Scientist: The target is a bacterial HEPN domain-containing protein: MKGYITKAKEKLHASGVLLRSGDYEDAVSRAYYVAFHAARAVLLTDGLVASTHQGVVNLFGLHFVRTGRFDKKFGRFLTNLKDERENSDYEIYTAIDKAVAKHAVQEAREFLKAVENYLKPFLQGG

The starting minibinder is: SMSPKQLLAKLFLNMLERGSSAEEFEKEAQKLLEEFKKEGKEEEARELEEVMPNQIEEFKKEQ

Here is the predicted structure of the unmutated complex.
């Protein structure tokens, strides 16, 4: 069984491979899953569990962005990625070009780094 | 220092990363709760009791 951070790192790697191969919608989808897994791990530190994408976005914004524990850009990132994923799933020919996919993957990488820094005292043995 | 919820989250995250079973997590979470009860820390024990069931269920979903 793999943990939240290990899963997020695997999805980030996959998003980079998909980006390089030109699979931009799939690259963005993987970037969203990076953000989702990482955010769920952060929610646990306040005793919070959310099973829906909207629940994760709402609780992260309320408890970690509005409180100043994470930069507000990460709240917007989660909201934008959720919206982009939903629009892509609904619209067959949504235009996700290379620039949009590259930006999403880079923001997911930045978010995962911020989450790892925040979780440092939780993931180390002391 | 960590709050009771943060200690439970630390336990959750480390045990999940190490591939522990949900049964092992539940056992360790219960030990943490009993430590607070033994020390007479009623508020801390109640805080853990509020979040433990949902986190145990979440851990099971990750199996």
């Amino acid at each position: 069984m793999k943990g939240y951070i290990t899963k997020a790192k695997e999805k980030l790697h996959a998003s980079g491979v998909l980006l390089r191969s030109g699979d931009y919608e799939d690259a963005v989808s993987r970037a969203y899953y990076v953000a989702f897994h990482a955010a769920r791990a952060v929610l646990l530190t306040d005793g919070l569990v959310a099973s829906t994408h909207q629940g994760v976005v709402n609780l992260f914004g309320l408890h970690f962005v509005r409180t100043g524990r994470f930069d507000k850009k990460f709240g917007r990132f989660l909201t934008n990625l959720k919206d982009e994923r939903e629009n892509s799933d609904y619209e067959i020919y949504t235009a996700i070009d290379k620039a949009v996919a590259k930006h999403a993957v880079q923001e997911a990488r930045e978010f995962l780094k911020a989450v790892e820094n925040y979780l440092k005292p939780f993931l180390q043995g002391g | 220092s960590m709050s009771p919820k943060q200690l439970l989250a630390k336990l959750f995250l480390n045990m999940l990363e190490r591939g522990s079973s949900a049964e092992e997590f539940e056992k360790e979470a219960q030990k943490l709760l009993e430590e607070f009860k033994k020390e007479g820390k009623e508020e801390e024990a109640r805080e853990l009791e509020e979040v433990m069931p949902n986190q145990i269920e979440e851990f099971k979903k990750e199996q």

All structures and changes in binding discussed here are predicted, not measured.

What does N14Q do in the binder's first helix, where Asn14 hydrogen-bonds to the backbone of target Phe122?

Colleague: It is predicted to boost binding and becomes the reference, the design that further substitutions build on and are compared with. Gln14 keeps that bond and adds one to the backbone of target Gln124, probably thanks to its longer reach.

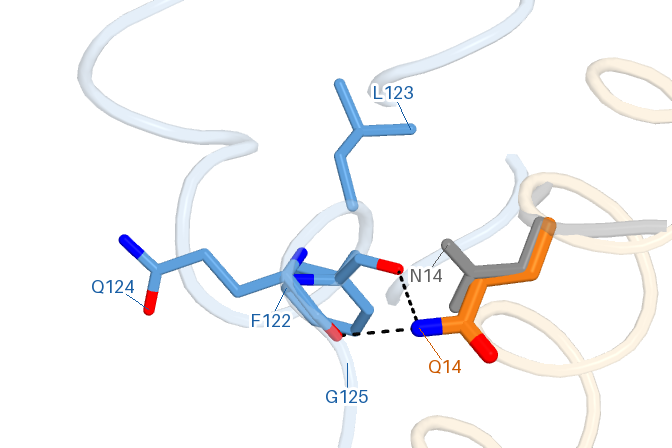
N14Q is shown near target Phe122 and Gln124, with the old side chain gray, the new one orange and target residues blue. In every panel, a dashed line is a polar contact in that particular model; the discussion ignores those that don't recur across predictions.

Scientist: Binder Leu13 rests against target Ala41, Leu44 and Phe122. What about L13Y?

Colleague: It ranks about the same, so the reference stays. The binder adopts a different pose, with Tyr13 against target Arg40 and Val49 and hydrogen-bonded to the backbone of Leu48 and Ala50. The ring may be too bulky for leucine's spot while finding compensation elsewhere.

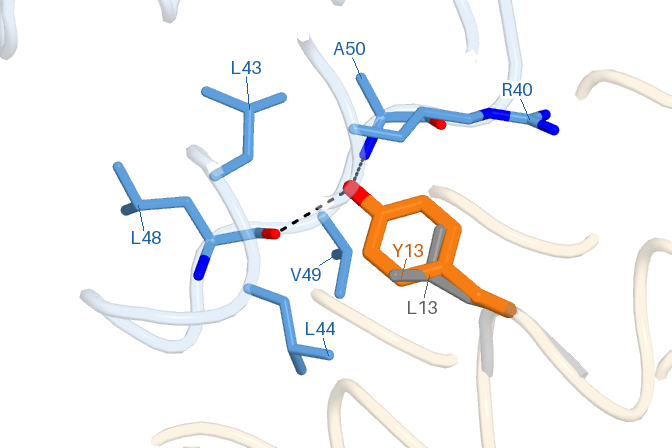
L13Y is shown near target Arg40, Leu48, Val49 and Ala50, with the old binder overlaid on the new pose.

Scientist: And L13M, at that same hydrophobic patch?

Colleague: This candidate is predicted to bind more weakly. Met13 touches target Ala41, Leu119, Phe122 and Leu123, but not Leu44. Binder Ala9 also loses target Leu44, and binder Gln14 its bond to target Phe122. Leucine's branched shape may seat the helix better.

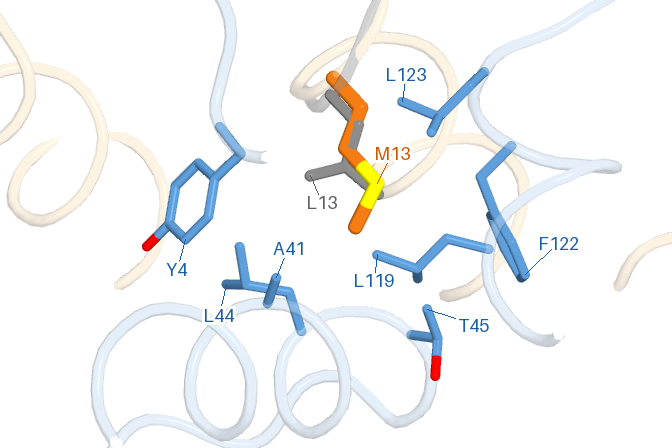
L13M is shown among target Ala41, Leu44, Leu119, Phe122 and Leu123.

Scientist: What if L13K puts a charge there?

Colleague: It ranks far worse, and no reliable binding pose emerges. Burying a charge among nonpolar side chains is probably too costly.

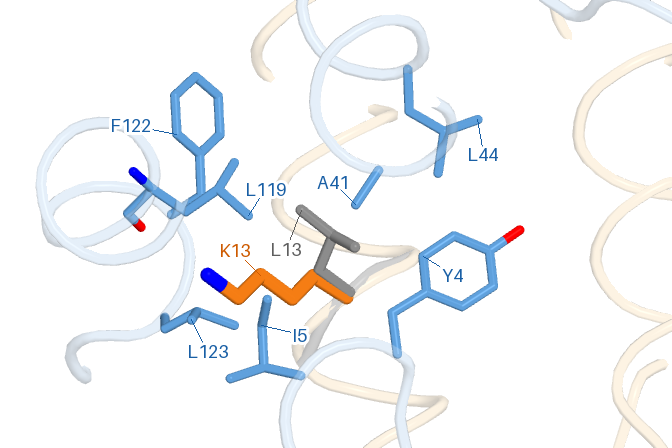
L13K is overlaid on the earlier pose, near target Ala41, Leu44 and Phe122.

Scientist: Binder Gln6 touches target Phe122, and Val51, in the binder's third helix, touches target Gly47. How does Q6R+V51N fare?

Colleague: The predicted effect is strongly negative. Arg6 still meets Phe122 but sits near the like charge of target Arg69. Asn51 makes no lasting contact, and binder Gln55 loses target Leu44. Repulsion, lost packing or both could be responsible.

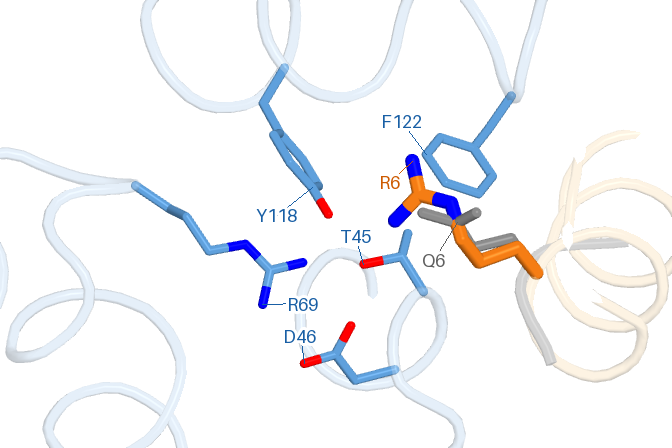
Q6R is shown with target Arg69 and Phe122.

Scientist: In the first helix, binder Phe12 lies against target Tyr4 and Leu44. What happens with F12M?

Colleague: It is predicted to diminish binding greatly. Met12 retains only Leu44, while binder Gln14 loses its bond to target Phe122 and binder Leu16 loses target Gly3. The broad aromatic ring seems better suited to bridging Tyr4 and Leu44.

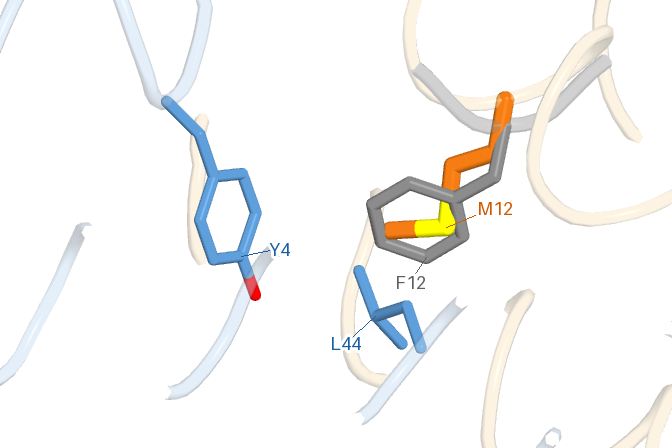
F12M is shown with target Tyr4 and Leu44.

Scientist: One turn along, binder Leu16 contacts target Gly3 and Tyr4. What does L16Q do?

Colleague: This candidate is predicted to bind more tightly and becomes the reference. Gln16 keeps both contacts, adds target Met1 and hydrogen-bonds to Tyr4's backbone. Binder Glu17 also gains that backbone and touches target Ile5, while binder Gln14 bonds to the backbone of target Gly125. The amide plausibly satisfies an exposed backbone group, which leucine cannot do.

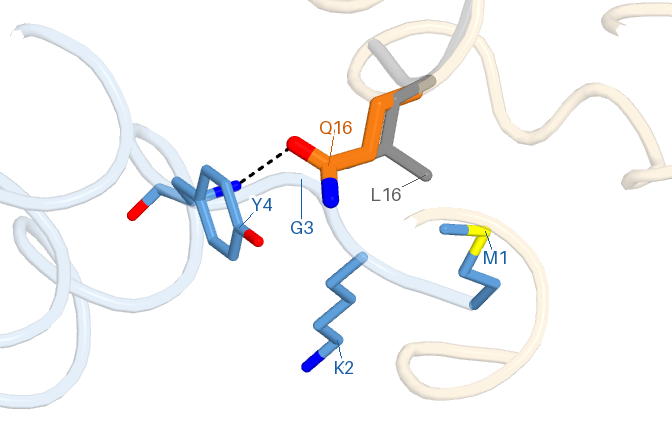
L16Q is shown beside target Met1, Gly3 and Tyr4.

Scientist: A9M+Q16M replaces that glutamine along with binder Ala9, which sits against target Leu44, Thr45 and Phe122. What follows?

Colleague: It ranks far worse, with no dependable placement on the target. Met9 may crowd a tight space, and Met16 cannot reproduce the amide's hydrogen bond, but their effects cannot be separated.

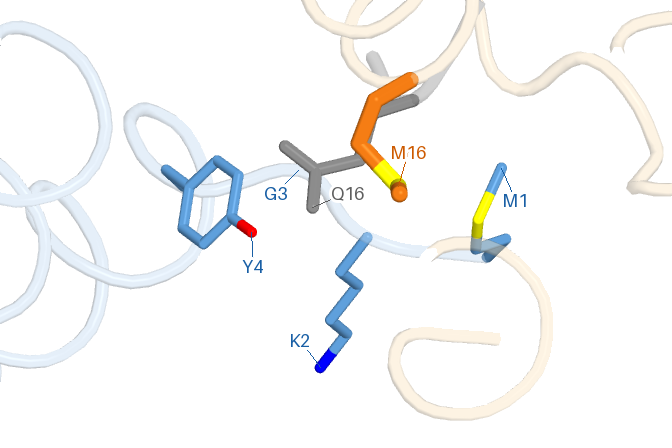
Q16M is shown beside target Met1, Gly3 and Tyr4.

Scientist: In the third helix, binder Gln55 touches target Leu44. How about Q55N?

Colleague: Predicted binding is essentially unchanged, and the reference stays. Asn55 only grazes target Leu44, Gly47 and Val49, suggesting that close packing here contributes little.

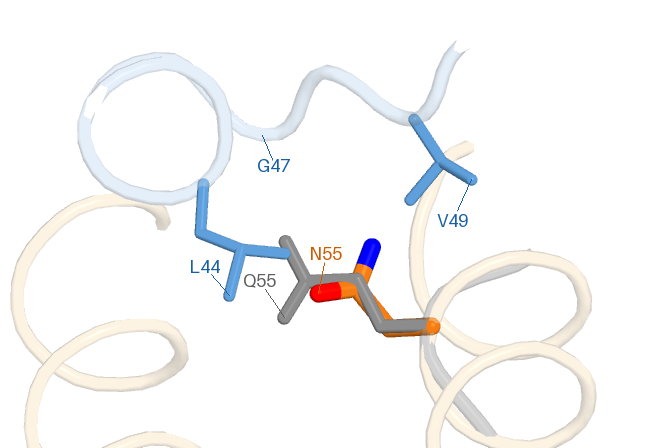
Q55N is shown with target Leu44, Gly47 and Val49.

Scientist: Binder Gln14 now bonds to the backbone of target Phe122 and Gly125. What about Q14K?

Colleague: The predicted effect is neutral, so glutamine stays. Lys14 keeps only the Gly125 bond, while binder Lys5 gains contact with target Gly47. Either long polar side chain seems able to serve at the target's tail.

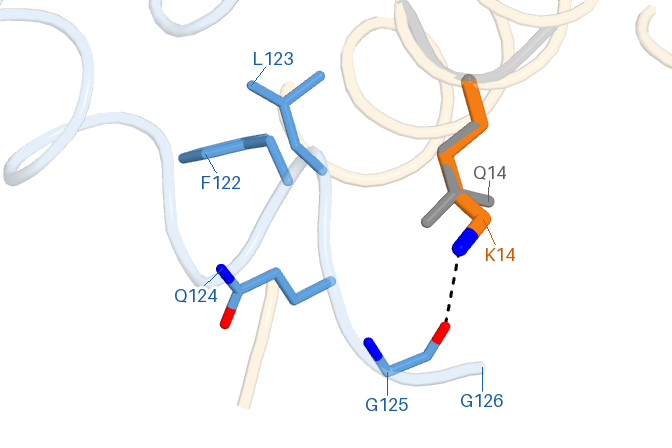
Q14K is shown along target Phe122 through Gly126.

Scientist: Binder Glu62, in the third helix, touches target Tyr4 and forms salt bridges with Lys7 and Arg40. What does E62D do?

Colleague: It is predicted to bind much more weakly, and its pose is uncertain. Aspartate keeps the charge but is one carbon shorter, so it probably cannot reach both partners.

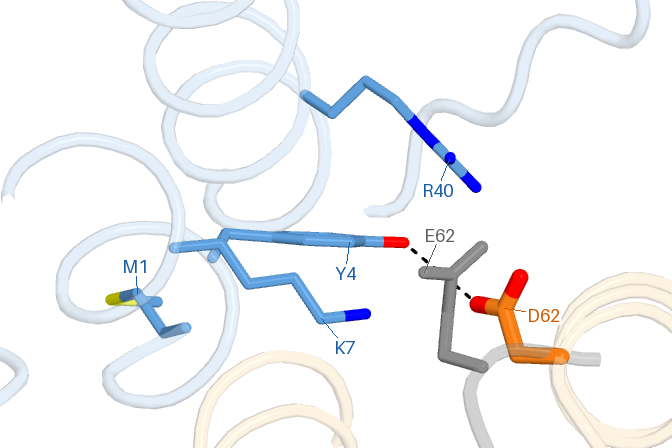
E62D is shown with target Tyr4, Lys7 and Arg40.

Scientist: Binder Leu13 now contacts target Ala41 and Leu44, and binder Phe59, in the third helix, contacts target Met1. How does L13Q+F59L rank?

Colleague: Far worse, and no trustworthy pose is found. A polar residue at the hydrophobic patch is a plausible cause, echoing L13K, though losing the ring at 59 may also matter.

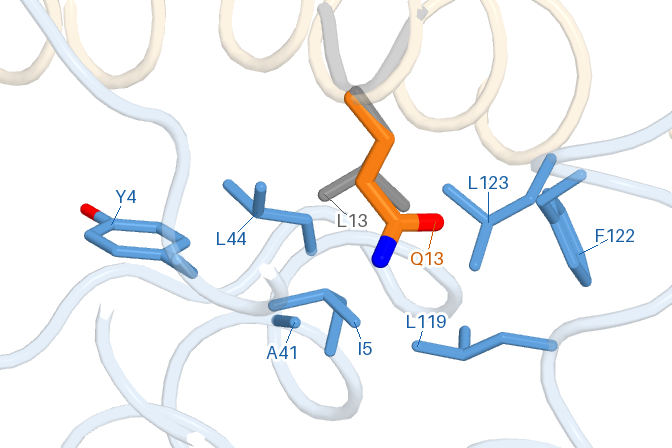
L13Q is overlaid on the earlier pose, near target Ala41 and Leu44.

Scientist: What about E62L, replacing the glutamate that pairs with target Lys7 and Arg40?

Colleague: It is predicted to diminish binding sharply. Leu62 merely brushes target Ser51. Binder Gln16 loses target Met1, and binder Glu17 loses its bond to target Tyr4 and its packing against Ile5. Together with E62D, this suggests that both charge and length matter.

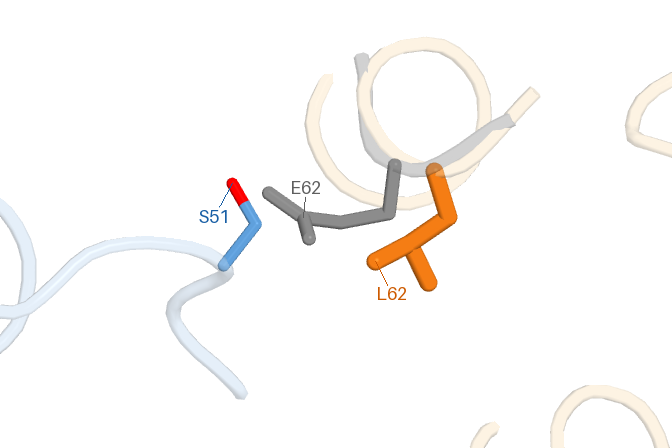
E62L is shown near target Ser51, with the old binder overlaid on the new pose.

Scientist: And F59Q alone, where the binder's ring meets target Met1?

Colleague: That candidate ranks far worse. Gln59 hardly reaches Met1, and binder Gln16 loses it too. A large ring may help hold the target's N-terminus against the binder.

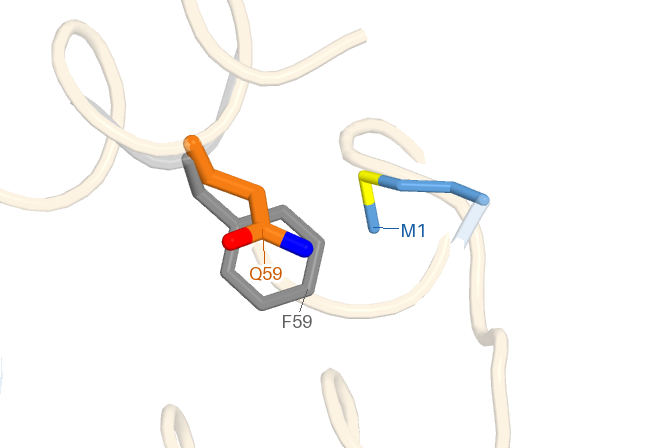
F59Q is shown beside target Met1.

Scientist: K5R+F59Y changes that ring and binder Lys5, which skims target Leu44, Asp46 and Gly47 from the first helix. What is the result?

Colleague: The predicted effect is positive, and both substitutions enter the reference. Arg5 settles against Asp46 and Tyr59 keeps target Met1, although binder Gln14 loses its bond to target Gly125. Arginine may suit the acidic neighbor while tyrosine preserves aromatic packing, but neither can be credited alone.

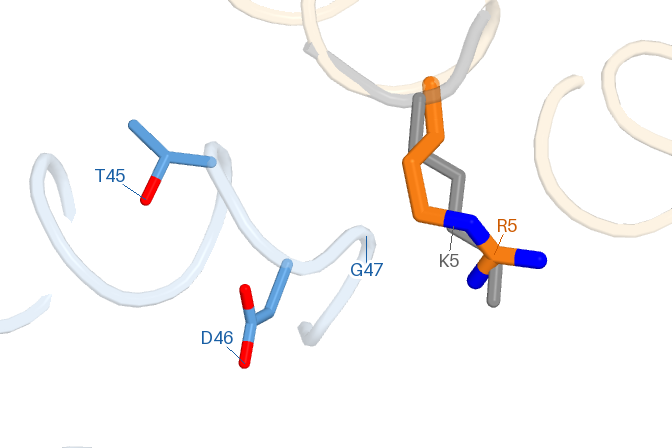
K5R is shown with target Thr45, Asp46 and Gly47.

Scientist: Binder Glu17 touches target Gly3 and Ile5, and hydrogen-bonds to the backbone of Tyr4, Ile5 and Thr6 and to Thr6's side chain. The binder's terminal Gln63 touches target Met1. What does E17H+Q63V do?

Colleague: It is predicted to bind more weakly. Val63 keeps Met1 and binder Glu58 gains packing against target Tyr4, but His17 only grazes Thr6. The likely cost is losing a carboxylate that caps the exposed backbone NH groups at the start of the target's helix, though Q63V may contribute.

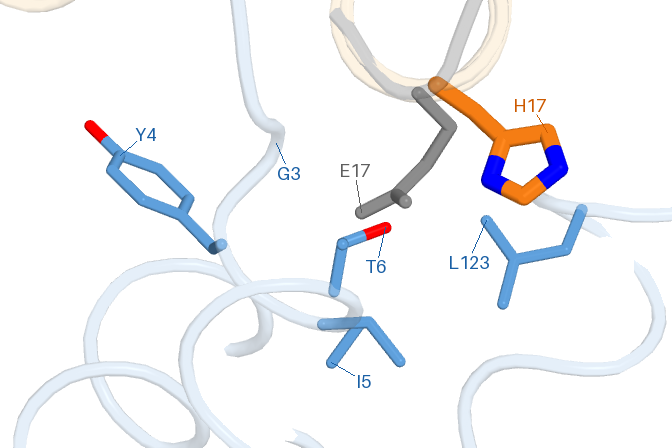
E17H is shown with target Gly3, Tyr4, Ile5 and Thr6.

Scientist: Binder Gln6 lies against target Phe122, while binder Asn54, in the third helix, scarcely meets target Val49. How about Q6I+N54F?

Colleague: It ranks far worse and has no well-defined pose, so there are no contacts to explain the result or single out either substitution.

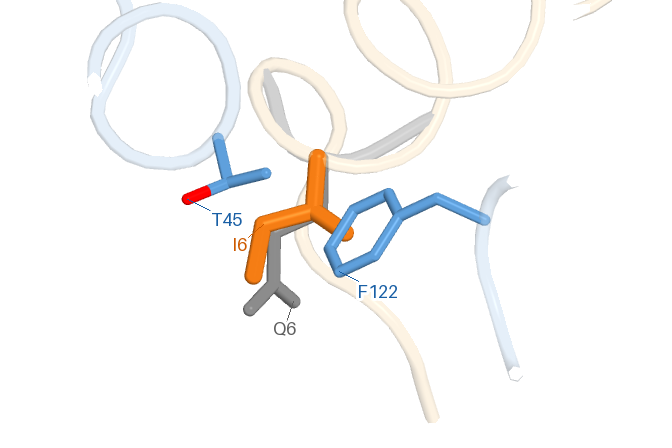
Q6I is overlaid on the earlier pose, near target Thr45 and Phe122.

Scientist: Binder Gln16 touches target Gly3 and Tyr4 and bonds to the backbone of both, while Gly19, in a binder loop, lightly brushes target Met1. What does Q16N+G19S do?

Colleague: It is predicted to bind much more weakly. Asn16 keeps the packing and the Tyr4 bond but loses the backbone-to-backbone bond with Gly3. Ser19 bonds to Met1's backbone, and binder Gln55 to that of target Leu44. However, binder Tyr59 and Gln63 lose Met1, and binder Glu62 loses its salt bridge to target Lys7. Either substitution might shift the target's N-terminus at the expense of those contacts.

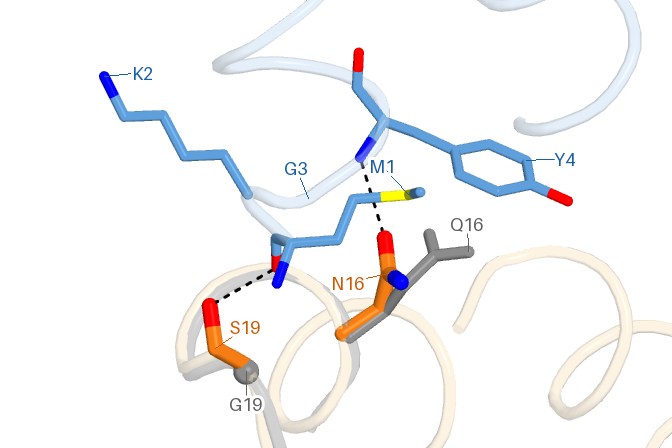
Q16N+G19S is shown along target Met1 through Tyr4.

Scientist: Which design ranks best overall?

Colleague: The one carrying K5R+N14Q+L16Q+F59Y, which has a confidently modelled interface and is predicted to bind far more tightly than the start: SMSPRQLLAKLFLQMQERGSSAEEFEKEAQKLLEEFKKEGKEEEARELEEVMPNQIEEYKKEQ

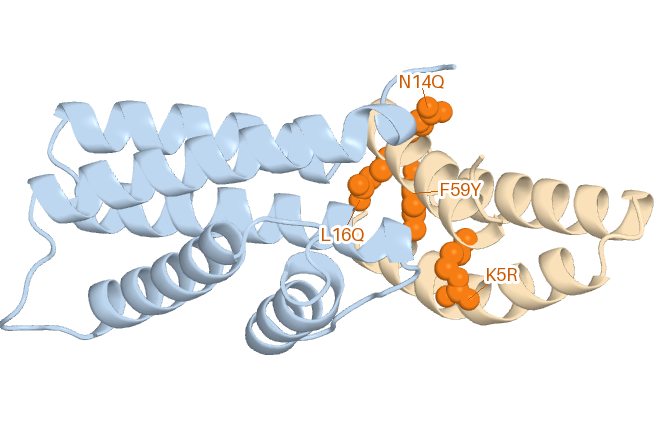
The final complex is shown with the target pale blue, the binder pale orange and side chains that differ from the start as orange spheres.

Scientist: What does this target want from a binder?

Colleague: The predictions favor a hydrophobic center on the binder's first helix: small Ala9, aromatic Phe12 and branched Leu13, together covering target Tyr4, Ala41, Leu44 and Phe122. Around it, they favor polar side chains long enough to reach exposed backbone: glutamine or lysine at 14 for the target's tail, and Gln16 and Glu17 for the start of its first helix. Binder Arg5 may help beside target Asp46.

On the third helix, they favor an aromatic ring at 59 against target Met1, and glutamate at 62 bridging target Lys7 and Arg40, while position 55 tolerates a shorter amide. They argue against lysine or methionine at 13, removing the rings at 12 or 59, and shortening or neutralizing Glu62. Less certainly, since the evidence comes from paired substitutions, they disfavor bulk at 9, replacing Gln16 or Glu17, and a positive charge at 6 near target Arg69.